# Substitutions in an antibody Fv against an Hpt domain-containing protein

The target is an Hpt domain-containing protein from unclassified Anaerocolumna.

Target sequence: MDEIIVDIYSFRKDAGLDYDTLKELYFIFAEEIIQEKNEINTYLEQNKAEELLPVVHKMKGIASSYRTPVILEIAVGLESKLKNKDFDTLEPVINQLNKAIAQVADAIALYFQN

Starting Fv, with the heavy and light chains each numbered sequentially: VH: EVKLEESGGGLVQPGGSMKLSCAASGFNLSIFRMDWVRQSPEKGLEWVAEIGYKPKDYAIHYAESVKGRFTVSRDDSKSSVYLQMNSLRAEDTGIYYCSGLFYRYWGQGTLVTVSA VL: QVVLTQSPGIMSASPGEKVTITCSASSSVSLLYWFQQKPGTSPKLWIYSASNLISGVPARFRGSGSGTSYSLTISRMEAEDAATYYCQQAFDYPYTFGGGTKLEIK

This is the structural model for those sequences.
């Protein structure tokens, strides 16, 4: 099944923004998501799973706003595990999240390369 | 063109109430979170509150200094965000800005003066 | 609460002089913004994610740093750069600003 990586076209129409403003916002979004990913990986390496929930919650919010359903779906699942203190299965989900973020960043760069 | 315009500031006595408005144009407010930031000579810039684009308990956050006294809300059909300020203190005096889209856009600010 | 400490509070620089403004965080942050503000105007987002210039910001500006130590550098001061600069962390609630650095032209 195909998954929508990032729906920039739909977001542009819904947001009512011109191309240059949209490009700037998506670049800011990409940098923010990458920094949040780095923080998540650092907390995981430090065995501080309880510190993840605020970061994941924030990531979920902006992924929804910027139409990145792959990130959103994984973040919802990760948030659920964290709320239930199901820490034993975090690493595979965070690995999926890391891959999804890389895919989204690449898709954004490709969309706006012109 | 994205524009944010604050209104509703003025002079108010300590213990009083005031409601600020932020009107958004040039974009669809309903899919963005928005922040209130205030500024005074004594404290500089101070974040006040954030409201998410779908209001829920977890999507609203307040600075400790205003929690319990201020309520942020939104009306997407009017492209507006609001800040209800109750039990006002002299320390709440300042210019109040709304800001959004990763702080890329700010309104011109509205002055709130809390003085006897 | 993450406290951001800016240094210096006030400084003057001659045209062409290199300027460095620092922002120190009480704990590690990952989402650090810089704002420029001139008297009578709203803050303007200047640098996002520590090092990325907003479109239209002159190339003489540079942001750097990570963790708890951040800086804004102007390679050669211009008169139009006289302003107050604020850092902000937007990672952990409550979001916090530095106290500001007022940069004056000599």
């Amino acid at each position: 099944m195909d998954e929508i990586i990032v729906d920039i076209y739909s977001f542009r129409k819904d947001a009512g923004l011109d191309y240059d403003t949209l490009k700037e916002l998506y670049f800011i979004f990409a940098e923010e998501i990458i920094q949040e990913k780095n923080e998540i990986n650092t907390y995981l390496e430090q065995n501080k799973a309880e510190e993840l929930l605020p970061v994941v919650h924030k990531m979920k919010g902006i992924a929804s706003s910027y139409r990145t359903p792959v990130i959103l779906e994984i973040a919802v699942g990760l948030e659920s595990k964290l709320k239930n203190k199901d820490f034993d299965t975090l690493e595979p989900v965070i690995n999926q999240l890391n891959k999804a973020i890389a895919q989204v960043a690449d898709a954004i760069a490709l969309y706006f390369q012109n | 063109e994205v524009k944010l315009e604050e209104s509703g500031g003025g002079l108010v006595q300590p213990g009083g109430s005031m409601k600020l408005s932020c009107a958004a144009s040039g974009f669809n407010l309903s899919i963005f979170r928005m922040d209130w930031v205030r500024q005074s000579p004594e404290k500089g810039l101070e974040w006040v509150a954030e409201i998410g684009y779908k209001p829920k308990d977890y999507a609203i956050h307040y600075a400790e200094s205003v929690k319990g006294r201020f309520t942020v809300s939104r009306d997407d059909s009017k492209s507006s965000v609001y800040l209800q300020m109750n039990s006002l203190r002299a320390e709440d005096t300042g210019i109040y800005y709304c800001s959004g889209l990763f702080y890329r856009y700010w309104g011109q600010g509205t002055l709130v003066t809390v003085s006897a | 609460q993450v406290v951001l400490t800016q240094s210096p509070g006030i400084m003057s620089a001659s045209p062409g002089e290199k300027v460095t403004i620092t922002c120190s965080a009480s704990s590690s942050v990952s989402l650090l913004y810089w704002f420029q503000q001139k008297p009578g105007t709203s803050p303007k987002l200047w640098i996002y994610s520590a090092s990325n210039l907003i479109s239209g910001v002159p190339a003489r500006f540079r942001g750097s740093g990570s963790g708890t130590s951040y800086s804004l550098t102007i390679s050669r001061m211009e008169a139009e750069d006289a302003a107050t600069y604020y850092c902000q962390q937007a990672f952990d609630y409550p979001y916090t600003f530095g106290g500001g650095t007022k940069l004056e032209i000599k």

Nothing here was measured: all structures and effects on binding are a model's predictions.

1. Does heavy p.Gly26Leu/p.Ile31Arg/p.Arg33Lys bind at least as well as the starting design? Result: No, it is predicted to fall far short. In the starting design, heavy Ile31 rests against target Phe11, Asp14 and Ala15, while heavy Gly26 and Arg33 only graze the target. A charged arginine may suit that partly nonpolar patch poorly, but the variant cannot be placed reliably, so the cause stays uncertain.

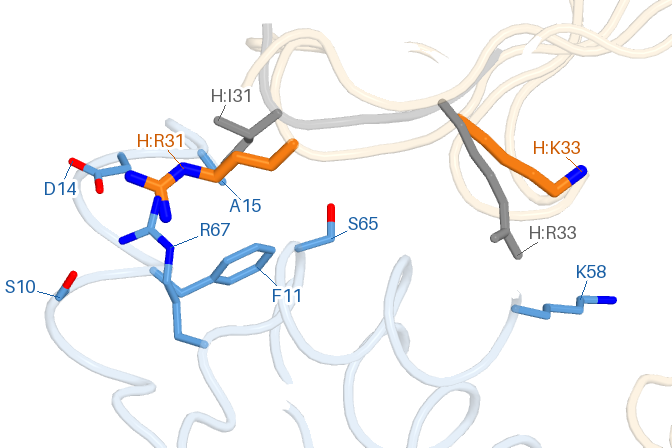
Heavy p.Ile31Arg/p.Arg33Lys, laid onto the starting pose near target Phe11, Asp14, Ala15 and Lys58, with old side chains gray, new ones orange and target residues blue. Here and below, any dashes link polar atoms that lie close in one sampled model; the description keeps to bonds found in a majority of the models.

2. Suppose light p.Asn52Lys/p.Phe91Tyr were present. Would the Fv become a poorer binder? Result: Yes, a much poorer one in the model. Light Lys52 gains a salt bridge to target Glu31, but light Tyr91 trades the phenylalanine's contact with target Glu39 for Pro54, keeping Val55. Heavy Phe102 also loses target Ile28 and Phe29. The new charge pair appears to come with a wider disturbance of the fit.

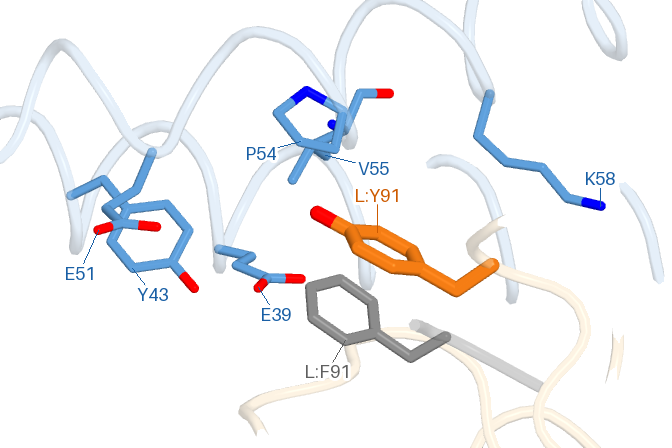
Light p.Phe91Tyr with target Glu39, Pro54 and Val55.

3. Does heavy p.Ile31Glu/p.Leu101Met with light p.Tyr48Ile strengthen the hold on the target? Result: No, predicted binding gets far weaker. Three packing residues change at once: heavy Ile31, heavy Leu101 on target Leu17 and Leu25, and light Tyr48 on target Ile28 and Glu31. A glutamate near target Asp14 could be repelled, though no dependable binding arrangement emerges to show it.

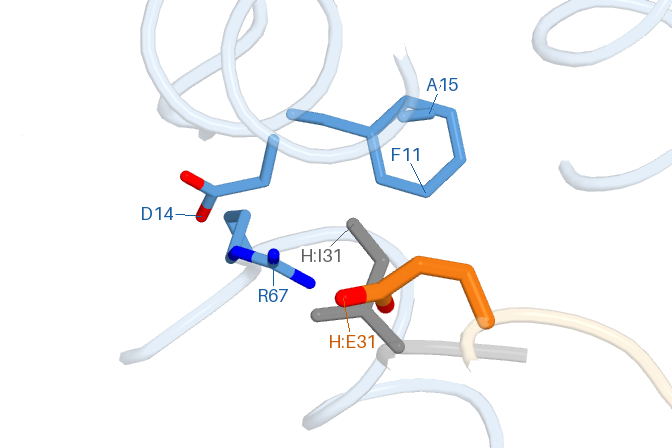
Heavy p.Ile31Glu with target Phe11, Asp14, Ala15 and Arg67.

4. Would heavy p.Lys56Phe with light p.Leu31Lys make the Fv bind any differently? Result: Yes, more strongly, according to the model. In heavy CDR-H2, Lys56 had no lasting contact, whereas Phe56 lies against target Gly61 and Ile62. Glycine's lack of a side chain plausibly leaves room for the ring. In light CDR-L1, Lys31 replaces a leucine that touched target Glu32 and Gln35, and forms salt bridges to Glu32 and Glu36. Either substitution could explain the gain, and both enter the running best.

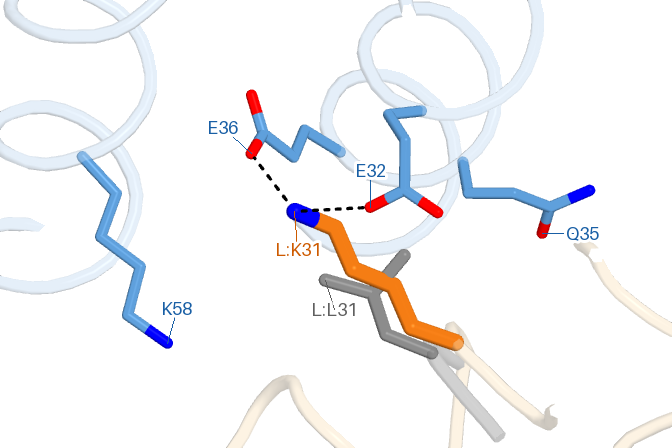
Light p.Leu31Lys with target Glu32, Gln35, Glu36 and Lys58.

5. Is heavy p.Ile31Leu/p.Lys54Glu with light p.Ala90Leu an improvement over the running best? Result: Yes, a predicted improvement. Heavy Leu31 keeps target Asp14 and Ala15 but lets go of Phe11, and neither heavy Glu54 nor light Leu90 touches the target consistently. Heavy Phe32 now reaches target Leu25, and heavy Tyr53 packs against target Ser65 again. The benefit may be indirect, since the substituted residues' own contacts do not explain it. All three are carried forward.

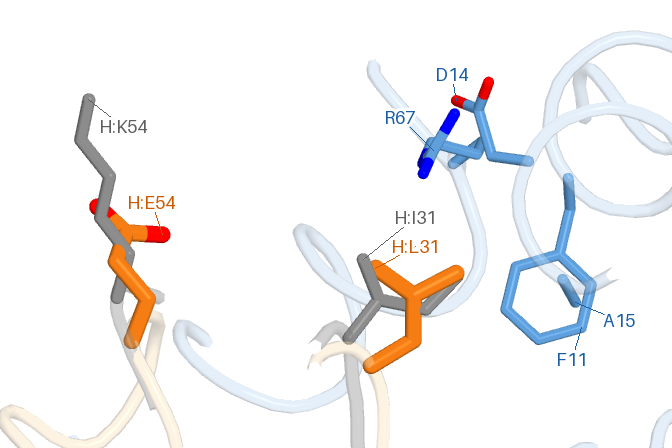
Heavy p.Ile31Leu/p.Lys54Glu with target Phe11, Asp14, Ala15 and Arg67.

6. Does heavy p.Tyr105His with light p.Tyr48Ile/p.Ile54Lys reduce binding? Result: Yes, the computed reduction is large. Heavy His105 loses the tyrosine's hydrogen bond and packing with target Thr21. Light Tyr48, a framework residue, covered target Phe27, Ile28 and Glu31, but isoleucine reaches only Ile28. Light Lys54 adds a salt bridge to target Glu24, which seemingly cannot make up for what the two tyrosines supplied.

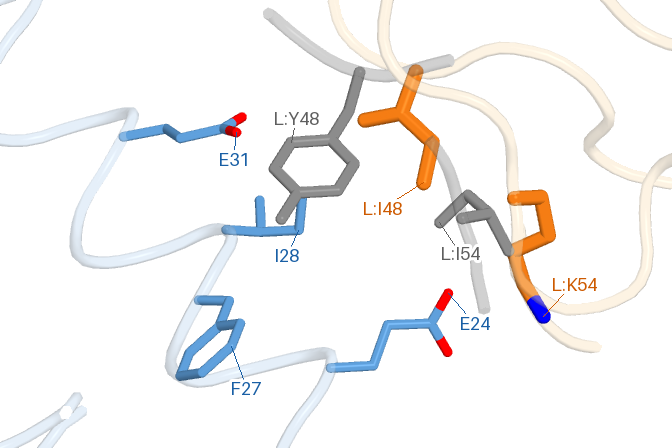
Light p.Tyr48Ile/p.Ile54Lys with target Glu24, Phe27, Ile28 and Glu31.

7. Does heavy p.Phe102Ser with light p.Asn52Lys at least equal the running best? Result: Yes, the prediction is about level. In heavy CDR-H3, Phe102 touched target Ile28, Phe29, Glu32, Ile62 and Tyr66, and serine retains only Ile28. Light Lys52 again forms a salt bridge with target Glu31. Either that offsets the lost packing or the ring contributes less than its contacts suggest. The running best stays as it is.

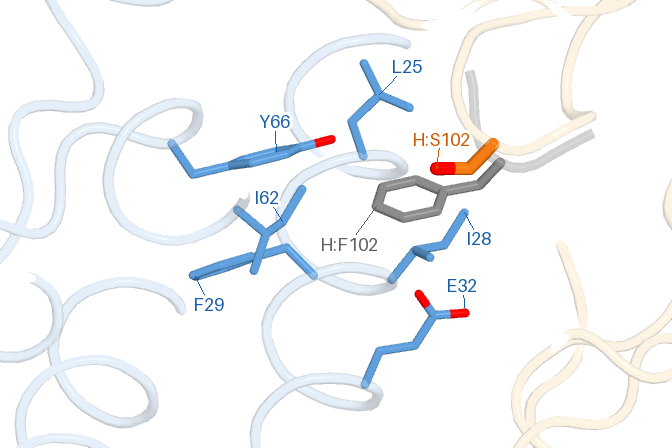
Heavy p.Phe102Ser with target Ile28, Phe29, Glu32, Ile62 and Tyr66.

8. Suppose the Fv carried heavy p.Phe32Ile/p.Tyr105His and light p.Ser55Glu. Would it be a poorer binder? Result: Yes, it is expected to be far poorer. Heavy Phe32 spanned target Phe11, Ala15 and Leu25, while isoleucine makes no stable contact, so being hydrophobic may not be enough here. Heavy His105 only brushes target Thr21. Light Glu55 loses the backbone hydrogen bond to target Glu24 and brings a like charge toward it. Any of these could contribute.

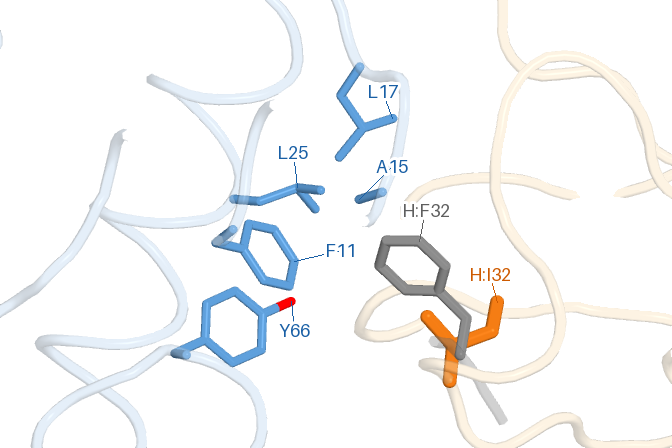
Heavy p.Phe32Ile with target Phe11, Ala15 and Leu25.

9. Does heavy p.Phe102Ser/p.Arg104Leu with light p.Asn52Lys strengthen the grip on the target? Result: Yes, it strengthens modelled binding. Heavy Ser102 again keeps only target Ile28, and light Lys52 lies against target Glu31, now without a salt bridge. Heavy Leu104 gives up the arginine's salt bridge to target Glu24 and packs against Glu24, Leu25 and Ile28. Light Ser55 gains a further hydrogen bond to target Glu24.

This variant differs from variant 7 only by heavy p.Arg104Leu, so that substitution earns the credit in this background. Covering nonpolar surface seems to be worth more here than pairing charges. All three substitutions join the running best.

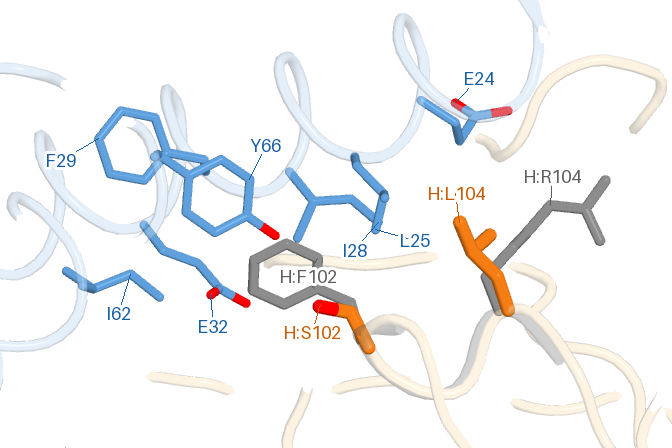
Heavy p.Phe102Ser/p.Arg104Leu with target Glu24, Leu25, Ile28 and Tyr66.

10. Would heavy p.Leu31Ile/p.Phe56Tyr with light p.Tyr48Asn change how well the Fv binds? Result: Yes, it is predicted to bind more weakly. Heavy Ile31 touches target Asp14 and Ala15 just as leucine did. Heavy Tyr56 stays on target Gly61 and swaps packing against Ile62 for a hydrogen bond to its backbone. Light Asn48 keeps target Ile28 but loses Phe27 and Glu31. That echoes variant 6 and makes the missing ring a reasonable suspect.

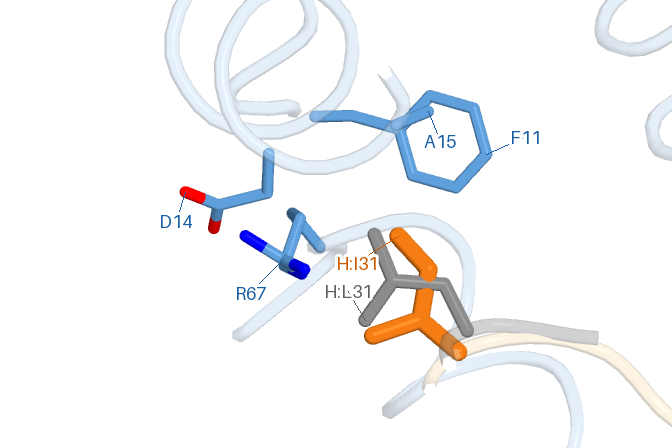
Heavy p.Leu31Ile with target Phe11, Asp14 and Ala15.

11. Is heavy p.Leu101Phe with light p.Ser55Ala an improvement? Result: No, the model rates it a step backward. Heavy Phe101 keeps target Leu17 and Leu25 and adds Thr21, but heavy Ser102 and Leu104 both lose target Ile28, as if the bulkier ring displaced the loop. Light Ala55 retains the backbone hydrogen bond to target Glu24 but has no hydroxyl to make the other one.

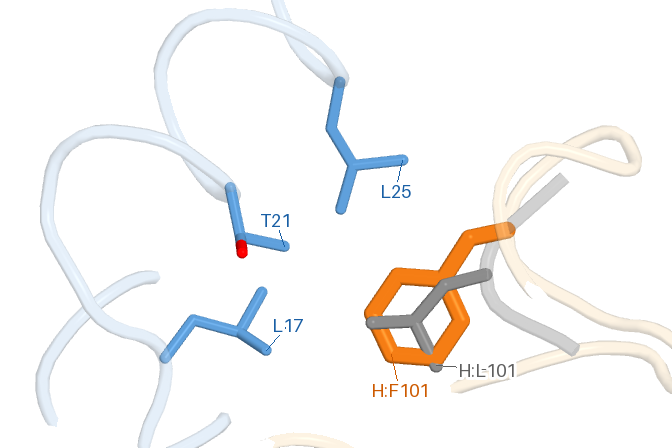
Heavy p.Leu101Phe with target Leu17, Thr21 and Leu25.

12. Does heavy p.Leu31Phe/p.Arg33Pro reduce binding? Result: No, predicted binding holds. Heavy Phe31 meets target Asp14 and Ala15 as leucine did, and heavy position 33 has no persistent contact as either arginine or proline. Position 31 appears to accept a larger nonpolar side chain without gaining from it. Neither substitution is kept.

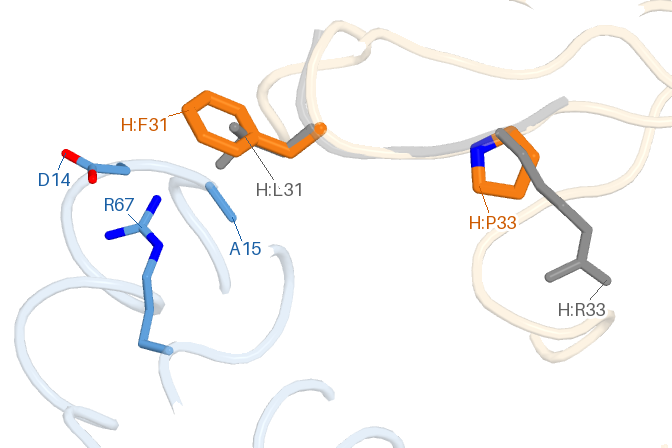
Heavy p.Leu31Phe/p.Arg33Pro with target Asp14, Ala15 and Arg67.

13. Can heavy p.Tyr103Ser with light p.Lys31Arg/p.Phe91His keep up with the running best? Result: Yes, it roughly matches it in the model. Heavy position 103 has no regular contact before or after. Light Arg31 preserves the salt bridge to target Glu32 and, like lysine, sits near the positive target Lys58. Light His91 only skims target Glu39, where phenylalanine packed. Retaining the charge may be what matters most here. The running best is unchanged.

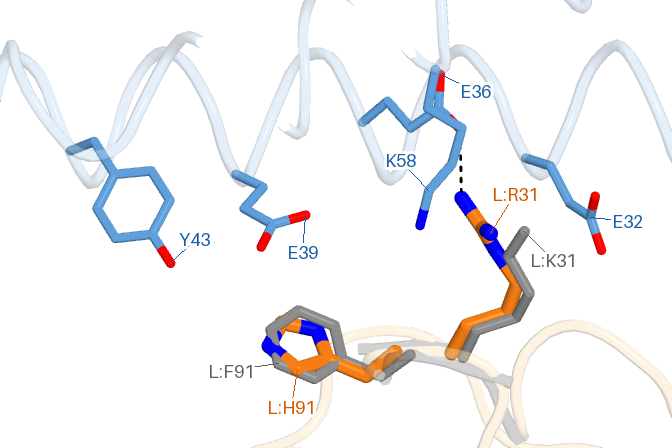
Light p.Lys31Arg/p.Phe91His with target Glu32, Glu39 and Lys58.

14. Suppose heavy p.Ser102Gln and light p.Tyr33Lys were introduced. Would the Fv be a poorer binder? Result: No, it is predicted to be about as good as before. The longer heavy Gln102 reaches target Leu25 as well as Ile28. Light Lys33 loses the tyrosine's hydrogen bond to target Glu32 and forms no salt bridge, despite its opposite charge. Small gains and losses may cancel, and neither substitution is adopted.

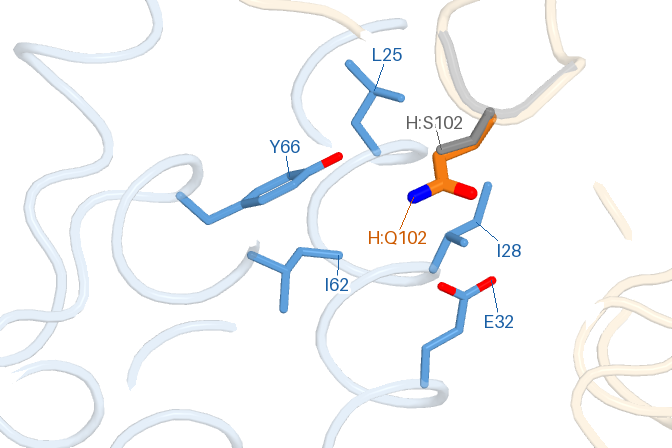
Heavy p.Ser102Gln with target Leu25, Ile28 and Glu32.

15. Does heavy p.Phe32His/p.Pro55Val strengthen binding? Result: No, computed binding gets much weaker. Heavy His32 makes only glancing contact with target Phe11 and Ala15 and loses Leu25. Its smaller, more polar ring is probably a poor stand-in for phenylalanine on this nonpolar patch. Heavy Val55 keeps target Gly61 but loses Ser65, and removing proline may also loosen CDR-H2.

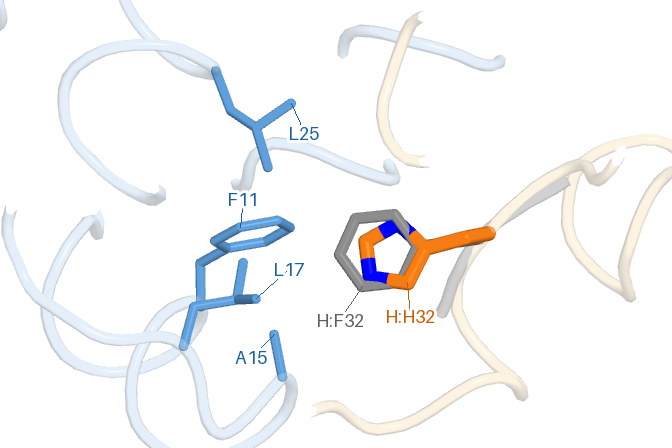
Heavy p.Phe32His with target Phe11, Ala15, Leu17 and Leu25.

16. Would heavy p.Phe27Arg with light p.Lys52Glu/p.Ile54Gly leave the Fv binding any differently? Result: Yes, far more weakly, the model predicts. Heavy position 27 is marginal to target Ala15, Gly16 and Leu17 either way, but heavy Asn28 loses its backbone hydrogen bond with Ala15 and heavy Phe32 loses Leu25, hinting that Phe27 supports the loop. Light Glu52 puts a negative charge beside target Glu31, and light Gly54 gives up the isoleucine's packing against target Glu24. The damage could be shared among all three.

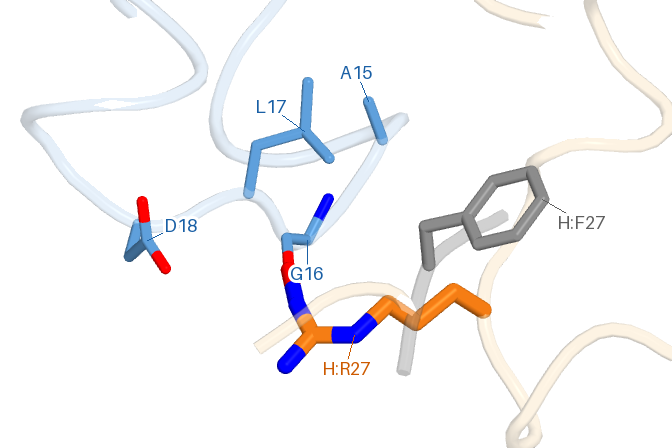
Heavy p.Phe27Arg with target Ala15, Gly16, Leu17 and Asp18.

17. Is heavy p.Phe32Ser/p.Tyr53Met an improvement over the running best? Result: No, it is a predicted step backward. Heavy Ser32 loses the ring's contacts with target Phe11, Ala15 and Leu25. Heavy Met53 lacks the tyrosine's hydrogen bond to target Ser65 and hardly reaches it, while heavy Pro55 and Phe56 slip off target Gly61. Both CDR-H1 and CDR-H2 seem to lose their seating.

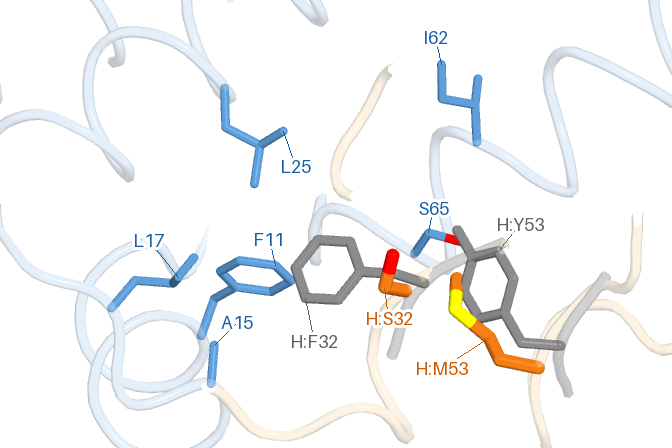
Heavy p.Phe32Ser/p.Tyr53Met with target Phe11, Ala15, Leu25 and Ser65.

The overall best is variant 9, which has a confidently modelled interface and is predicted to bind far better than the starting design. It carries heavy p.Ile31Leu/p.Lys54Glu/p.Lys56Phe/p.Phe102Ser/p.Arg104Leu and light p.Leu31Lys/p.Asn52Lys/p.Ala90Leu.

Final sequence: VH: EVKLEESGGGLVQPGGSMKLSCAASGFNLSLFRMDWVRQSPEKGLEWVAEIGYEPFDYAIHYAESVKGRFTVSRDDSKSSVYLQMNSLRAEDTGIYYCSGLSYLYWGQGTLVTVSA VL: QVVLTQSPGIMSASPGEKVTITCSASSSVSKLYWFQQKPGTSPKLWIYSASKLISGVPARFRGSGSGTSYSLTISRMEAEDAATYYCQQLFDYPYTFGGGTKLEIK

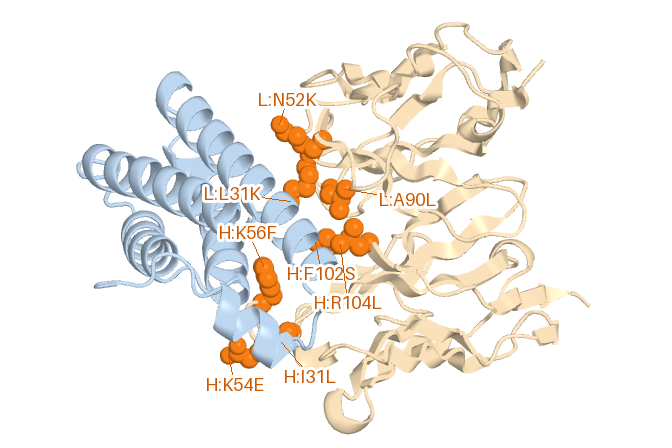
The whole final complex, with the target pale blue, the binder pale orange and side chains that differ from the start as orange spheres.

So what does this target want? The predictions favor nonpolar cover for target Phe11, Ala15, Leu17, Leu25 and Ile28, supplied by phenylalanine at heavy 32 and leucines at heavy 31, 101 and 104. Leu104 is the best-supported single choice, while most other preferences are inferred from grouped substitutions. Heavy 102 can be small or polar. Phenylalanine at heavy 56, beside Pro55, suits target Gly61 and Ile62.

The predictions also favor keeping heavy Tyr53 on target Ser65, heavy Tyr105 on target Thr21 and light Tyr48 across target Phe27, Ile28 and Glu31. Hydrogen bonds from heavy Asn28 to the target backbone and from light Ser55 to target Glu24 round out the fit. Facing target Glu32, light 31 suits lysine or arginine, and lysine is accepted at light 52 beside target Glu31.

The modelled outcomes argue against replacing heavy Phe32, heavy Tyr105 or light Tyr48, charging heavy 31, enlarging heavy 101, or placing glutamate at light 52 or 55 near the target's own glutamates. They also caution against giving up packing just to gain a salt bridge.